# Designing a minibinder against a DUF309 domain-containing protein from Bacillales

Target sequence: MQRKYPEEYYQFFKKFNEGEYYECHDLLEEIWMIDKQNKFLQGLLQVAVAIYHFQTGNISGSRLLFHSAYKYLQPYRPKYWDLDLEPVIAYIEKALTYLPEEKRITIEEVKKINFPIVKLHLDEGE

Starting binder: GIEGLTEKEKQMYARLAQERRELKRQKPGISDEEVINQLREDAALKFDDDQVEKILAAIKALMAAEQ

Co-folded model of the target and the binder:
């Protein structure tokens, strides 16, 4: 059965919604490396890795990648590859308000922050 | 210099050096600052800030030697 997009794209959302952000990187990297000009895939990848950086206490890396994802995803609004980008953009804006000013915090400090969670779904039935 | 980088960091250095050349080929007028910013974004996908800064320092040394 042939799917509309590469299998890694579908697996990205499965892993992303399960909170497996570290694994999301490898899923999109291969298809992104074939078309490095595809800023949509780059931006999606950056959201997942930005969350991972927050979870490991790397706040400056998290902030860098959230800002980069915000920039790269704008041209693809409101919808691209059956993904509604408005929830993604809103999530990035919200997540940035939760990042502390320190460049790095401890895991204990990470646990005290009620960081926002988003689930992303493809509108694939059209 | 790449002395002091781990093997994974050296692999990223080599990848970023190639990406820099490709960026300049695709956008000949691209500034050094924009090149470094894009390379930083790529390195941050796999490495913490300390590692990213070490790798980028090596890239900046490469860029200075080519000018």
């Amino acid at each position: 059965m042939q799917r509309k997009y590469p299998e890694e794209y579908y697996q990205f959302f499965k892993k992303f919604n399960e909170g497996e952000y570290y694994e999301c990187h490898d899923l999109l990297e291969e298809i992104w490396m074939i078309d490095k000009q595809n800023k949509f895939l780059q931006g999606l990848l950056q959201v997942a890795v930005a969350i991972y950086h927050f979870q490991t206490g790397n706040i400056s890396g998290s902030r860098l990648l959230f800002h980069s994802a915000y920039k790269y995803l704008q041209p693809y609004r409101p919808k691209y590859w059956d993904l509604d980008l408005e929830p993604v953009i809103a999530y990035i804006e919200k997540a940035l308000t939760y990042l502390p000013e320190e460049k790095r915090i401890t895991i204990e400090e990470v646990k005290k922050i009620n960081f926002p969670i988003v689930k992303l779904h493809l509108d694939e039935g059209e | 210099g790449i002395e002091g980088l781990t093997e994974k960091e050296k692999q990223m250095y080599a990848r970023l050096a190639q990406e820099r050349r490709e960026l300049k080929r695709q956008k000949p007028g691209i500034s050094d600052e924009e090149v470094i910013n894009q390379l930083r974004e790529d390195a941050a996908l796999k490495f913490d800030d300390d590692q990213v800064e070490k790798i980028l320092a090596a890239i900046k040394a490469l860029m200075a030697a080519e000018q």

All structures and binding outcomes here are predictions from computation, with nothing measured.

## Round 1: Arg40→Tyr, Glu41→Asp, Leu45→Phe

These replacements sharply reduced predicted binding relative to the starting design, and left no reliable pose. All lay in the binder's second helix. Arg40 had rested on target Leu64, Glu41 had bonded to target Ser68, Tyr72 and Lys71, and Leu45 had nestled among target Trp32, Leu45, Gln46, Val49 and Leu65. Aspartate may have fallen short, or phenylalanine crowded the pocket, but the effects could not be separated.

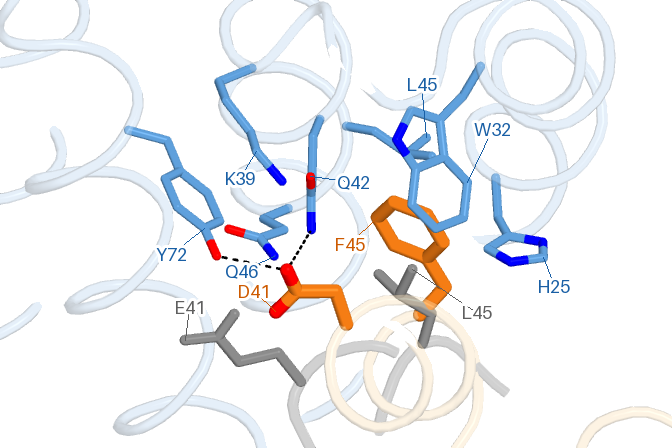
Leu45→Phe and Glu41→Asp near target Trp32, Leu45, Gln46 and Tyr72, with old side chains gray, new ones orange and target residues blue. These views use one predicted model apiece and draw its polar contacts as dashes; the text goes by what most predictions agree on, which may be fewer bonds.

## Round 2: Glu41→Gln, Leu45→Met, Asp49→Glu

Predicted affinity fell, and the binder's placement became uncertain. Glutamine lacks the charge that Glu41 had paired with target Lys71, while methionine lacks leucine's branched shape. Asp49, in the third helix, had hydrogen-bonded to target Ser60. Any of these conservative changes might have contributed.

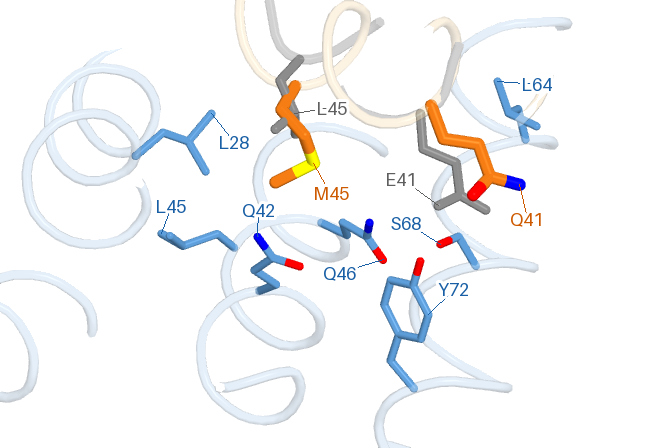
Leu45→Met and Glu41→Gln beside target Leu45, Gln46, Ser68 and Tyr72.

## Round 3: Arg15→Ile, Phe47→Lys

This pair reduced predicted binding, with no dependable model of the complex. Isoleucine could not preserve the salt bridge between Arg15, in the first helix, and target Glu29. The loop residue Phe47 had only grazed target His53 and Asn58, so any cost there may have involved the binder's own packing.

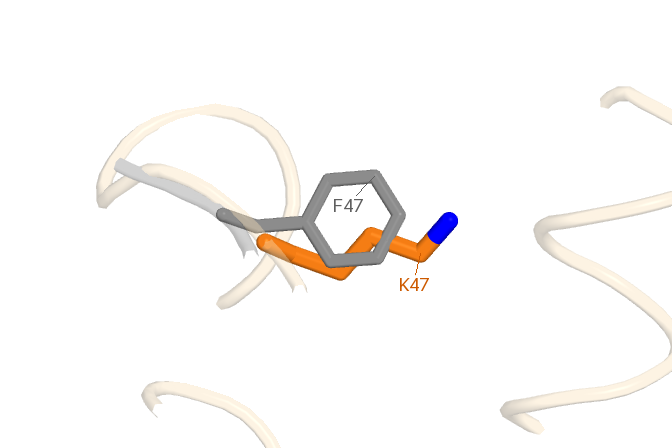
Phe47→Lys, with no target residue near enough to draw.

## Round 4: Ala44→Glu, Leu45→Phe, Lys46→Leu

Predicted affinity fell steeply when these consecutive residues changed, and no convincing pose emerged. Ala44 had sat against target Leu65, a hydrophobic neighbor probably ill suited to a long acid. Phenylalanine again added bulk at the pocket, and leucine could not reproduce the salt bridge from Lys46 to target Glu29.

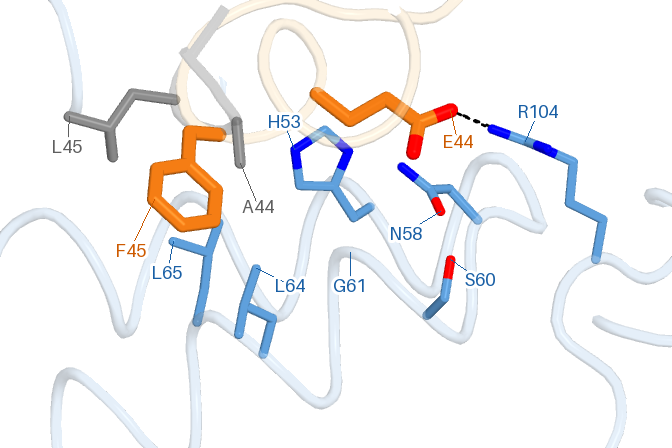
Leu45→Phe and Ala44→Glu, shown with target His53, Leu64 and Leu65.

## Round 5: Asp49→Glu

On its own, this replacement left predicted binding essentially unchanged. The longer acid kept the hydrogen bond to target Ser60 and reached target Lys103 to form a salt bridge. However, binder Asp48 lost its hydrogen bond to target Asn58, perhaps canceling the gain. The starting design remained the current lead.

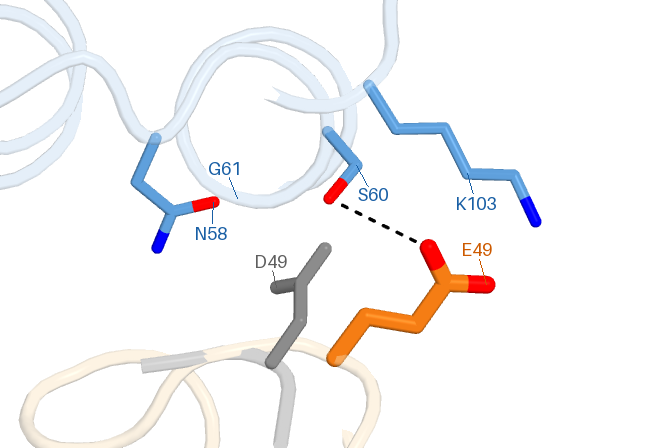
Asp49→Glu near target Asn58, Ser60 and Lys103.

## Round 6: Glu19→Gln

Predicted affinity held about level. Glu19, in the first helix, had formed a salt bridge with target Lys36, whereas the neutral glutamine found no lasting partner. The bridge apparently contributed little, as is common for ion pairs that compete with water. Glutamate was retained.

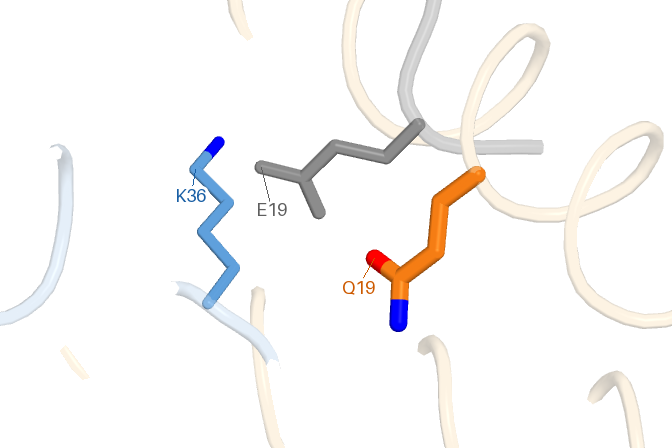
Glu19→Gln alongside target Lys36.

## Round 7: Gln26→Asn

Shortening this first-helix side chain made no appreciable difference to predicted binding. Gln26 had hydrogen-bonded to Gln37 in a target loop, which asparagine only brushed. That bond seemed dispensable, but the replacement offered no advantage and was dropped.

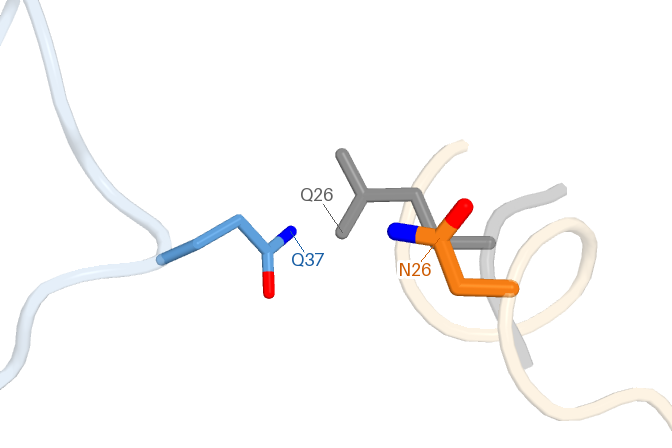
Gln26→Asn next to target Gln37.

## Round 8: Ala44→Asp

This single replacement greatly reduced predicted binding and left the pose unresolved. Alanine had pressed its methyl group against target Leu65 while its backbone hydrogen-bonded to target His53. A carboxylate so close to a hydrophobic surface would probably lose its surrounding water without compensation. The same reasoning could apply to glutamate in round 4.

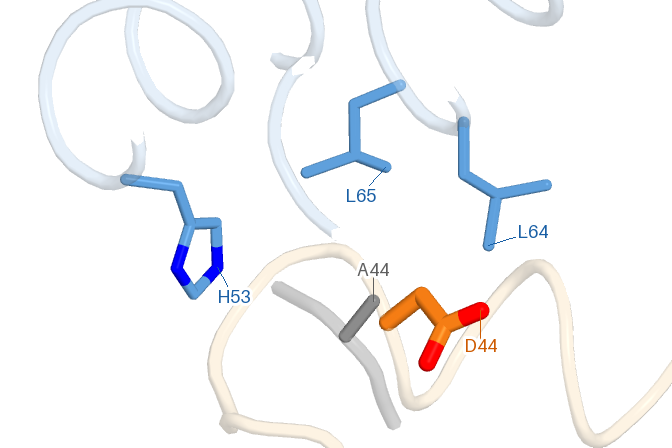
Ala44→Asp among target His53, Leu64 and Leu65.

## Round 9: Lys46→Tyr

Predicted affinity rose with tyrosine at the end of the second helix, and this design became the current lead. Lysine had lain against target His25 and formed a salt bridge with target Glu29. Tyrosine packed against both and hydrogen-bonded to Glu29. Its broad ring and polar hydroxyl plausibly supplied enough extra surface contact to outweigh the lost charge pair.

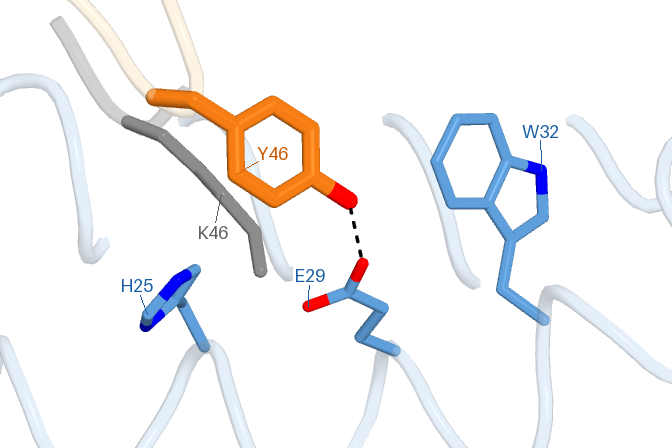
Lys46→Tyr with target His25, Glu29 and Trp32.

## Round 10: Glu41→Ser, Asp49→Glu

Against the new lead, predicted binding was severely reduced, and the model gave no trustworthy placement. Serine is uncharged and probably too short to span target Ser68, Lys71 and Tyr72 as Glu41 had. Asp49 had been hydrogen-bonding to target Asn58 and Ser60, but glutamate there was tolerated in round 5, making position 41 the likelier cause.

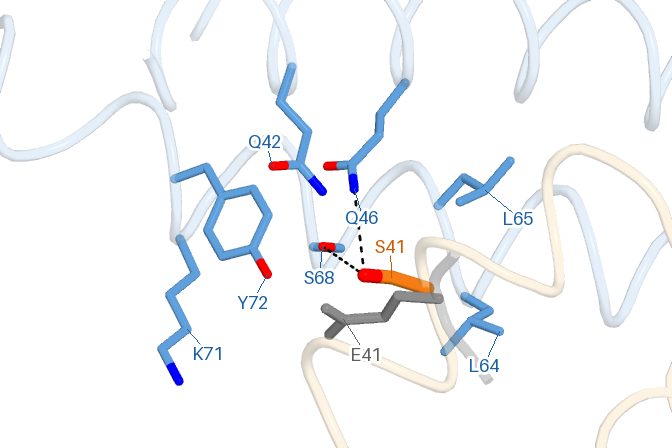
Glu41→Ser near target Ser68, Lys71 and Tyr72.

## Round 11: Asn37→Gln, Asp42→Glu

Lengthening these second-helix residues improved predicted binding, and both replacements joined Tyr46 in the current lead. Asp42 had hydrogen-bonded to target Gln42, whereas glutamate lay against target Trp32 and formed a salt bridge with target Lys36. Binder Glu19 also regained its bridge to that lysine. Position 37 went from no stable contact to skimming target Leu64. The contacts suggested that Glu42 mattered more, although it was not tested alone.

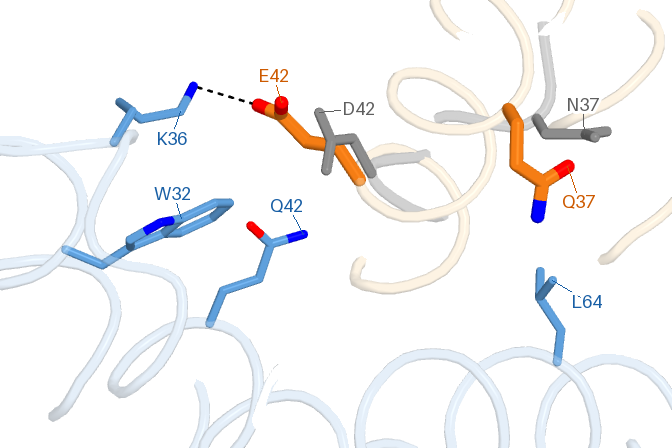
Asp42→Glu and Asn37→Gln with target Trp32, Lys36, Gln42 and Leu64.

## Round 12: Glu41→Gly, Glu42→Phe, Leu45→His

A large fall in predicted affinity followed, and the complex could not be modeled with confidence. Glycine removed the side chain that had engaged target Ser68, Lys71 and Tyr72, and phenylalanine had no charge to offer target Lys36. Histidine introduced a polar ring where leucine had fitted a mostly hydrophobic pocket. Each was a plausible liability.

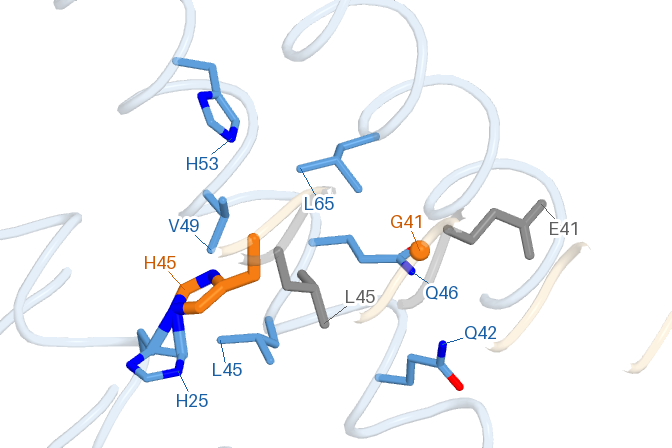
Leu45→His and Glu41→Gly amid target Leu45, Gln46, Val49 and Leu65.

## Round 13: Ala44→Gly

Removing this methyl group reduced predicted binding. The backbone hydrogen bond to target His53 survived, but the contact with target Leu65 disappeared, and glycine may also have loosened the helix. Together with the acidic variants, this suggested a site suited to a small nonpolar side chain.

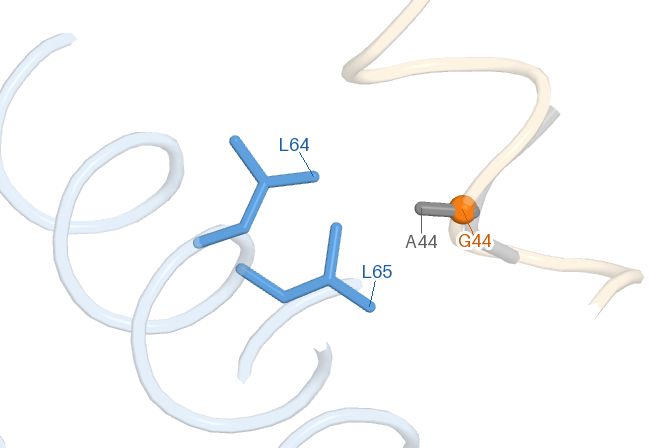
Ala44→Gly beside target Leu64 and Leu65.

## Round 14: Gln18→Val, Gln26→Arg, Arg40→Glu

Predicted binding improved, and all three replacements entered the current lead. Position 18 had no consistent target contact before or after. Arg26 rested against target Gln37 in place of the earlier hydrogen bond, and Glu40 lay on target Leu64 as arginine had. Farther along, binder Asp49 exchanged its hydrogen bond to target Ser60 for packing against target Asn58 and a salt bridge with target Arg104. That rearrangement may have helped, but no single replacement could be credited.

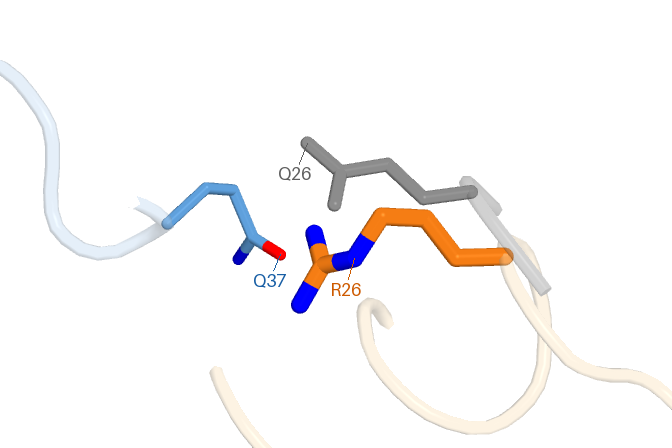
Gln26→Arg next to target Gln37.

## Round 15: Gln38→Ile, Glu40→Asp, Glu42→Ser

With this set, predicted affinity fell. Position 38 remained marginal, just touching target Tyr72, and Asp40 still met target Leu64, which binder Glu41 now also reached. Serine, however, lost Glu42's contacts with target Trp32 and Lys36. Binder Glu19 also parted from that lysine, and binder Arg15 from target Met33. These losses offered the likeliest explanation.

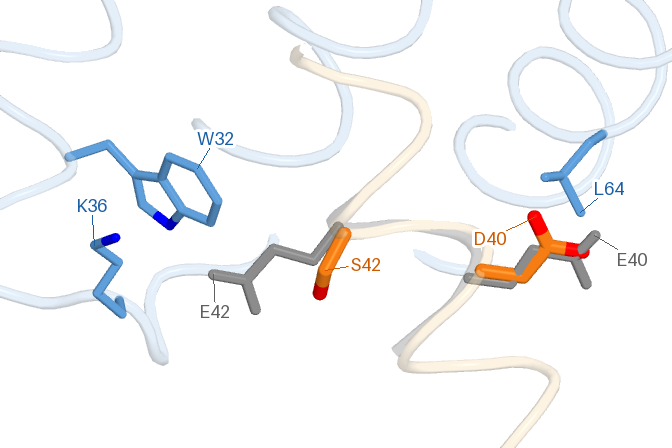
Glu40→Asp and Glu42→Ser with target Trp32, Lys36 and Leu64.

## Round 16: Glu40→Arg, Leu56→Met

Restoring arginine alongside this third-helix replacement reduced predicted binding. Position 40 still touched target Leu64, and neither residue at position 56 engaged the target steadily. Binder Asp49 returned to target Ser60, giving up target Asn58 and Arg104. This reversal of the shift in round 14 hinted that Glu40 helped indirectly, though an effect of Met56 could not be excluded.

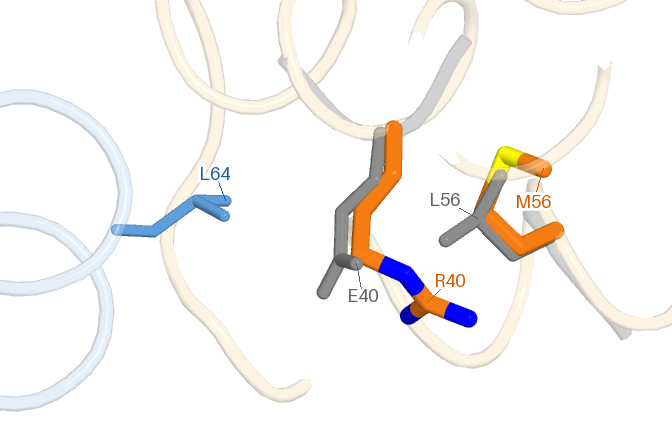
Glu40→Arg and Leu56→Met, with target Leu64 drawn.

## Round 17: Arg20→Met

Predicted binding was about the same after this first-helix replacement. Neither side chain made a persistent contact with the target, which probably explained why losing the charge mattered so little. The current lead kept arginine.

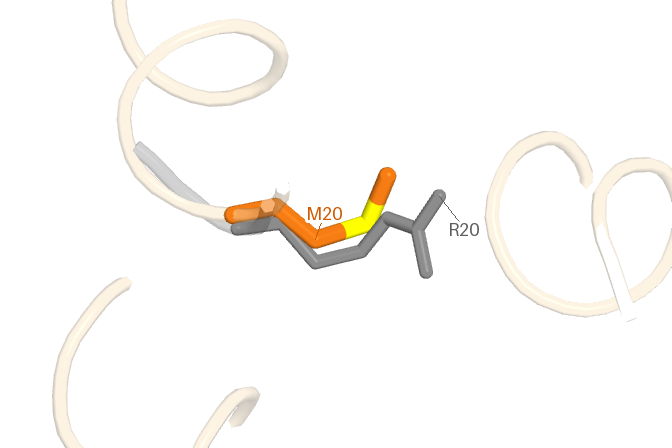
Arg20→Met, too far from the target for any of its residues to appear.

## Round 18: Arg15→Leu, Arg26→Lys, Gln37→Glu

Predicted affinity fell with this combination. Binder Glu37 formed a salt bridge with target Lys71, which glutamine had scarcely reached, and Leu15 removed a positive charge near target Lys36. Yet leucine lost arginine's packing against target Met33, and Lys26 made only glancing contact with target Gln37. The lost packing may have outweighed the better charge matching.

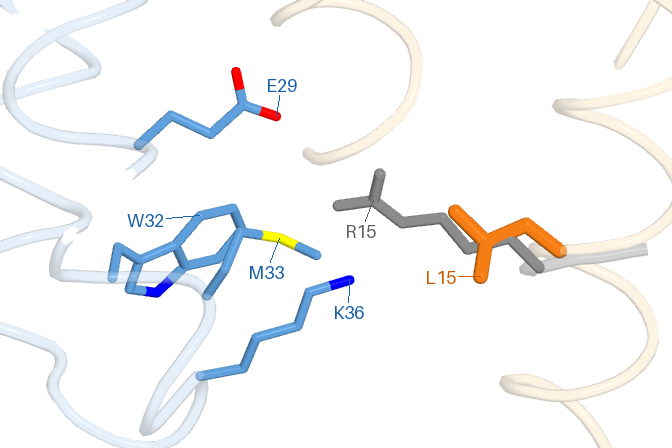
Arg15→Leu near target Glu29, Trp32, Met33 and Lys36.

## The resulting design

The best design overall came from round 14 and carried Gln18→Val, Gln26→Arg, Asn37→Gln, Arg40→Glu, Asp42→Glu and Lys46→Tyr. Its predicted binding was greatly improved over the start, and its interface was modeled with confidence.

Final binder: GIEGLTEKEKQMYARLAVERRELKRRKPGISDEEVIQQLEEEAALYFDDDQVEKILAAIKALMAAEQ

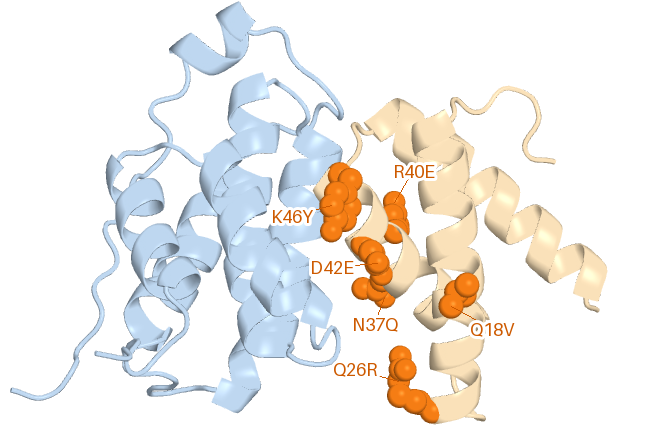
The whole final complex, with the target pale blue, the binder pale orange and side chains that differ from the start as orange spheres.

## What this target wants from a binder

The predictions favor an interface carried by the binder's second helix. Position 44 suits alanine, small and nonpolar against target Leu65, and position 46 suits tyrosine, covering target His25 and hydrogen-bonding to Glu29. Single replacements support both choices. Leucine at 45 fits among target Trp32, Leu45, Gln46 and Val49, while glutamate at 41 links target Ser68, Lys71 and Tyr72. Every design altering either had reduced predicted binding, though always with other changes present.

Around this center, the models favor acids: Glu42 reaching target Trp32 and Lys36, Asp48 and Asp49 facing target Arg104, and, more tentatively, Glu40 beside target Leu64. Arginines at binder positions 15 and 26 may add useful packing against target Met33 and Gln37.

The predictions argue against an acid or glycine at 44 and, less directly, against rings at 45 or short side chains at 41 and 42. They also caution against judging a replacement by salt bridges alone, since predicted affinity held level when one was added or removed, and rose when one gave way to a well-placed tyrosine.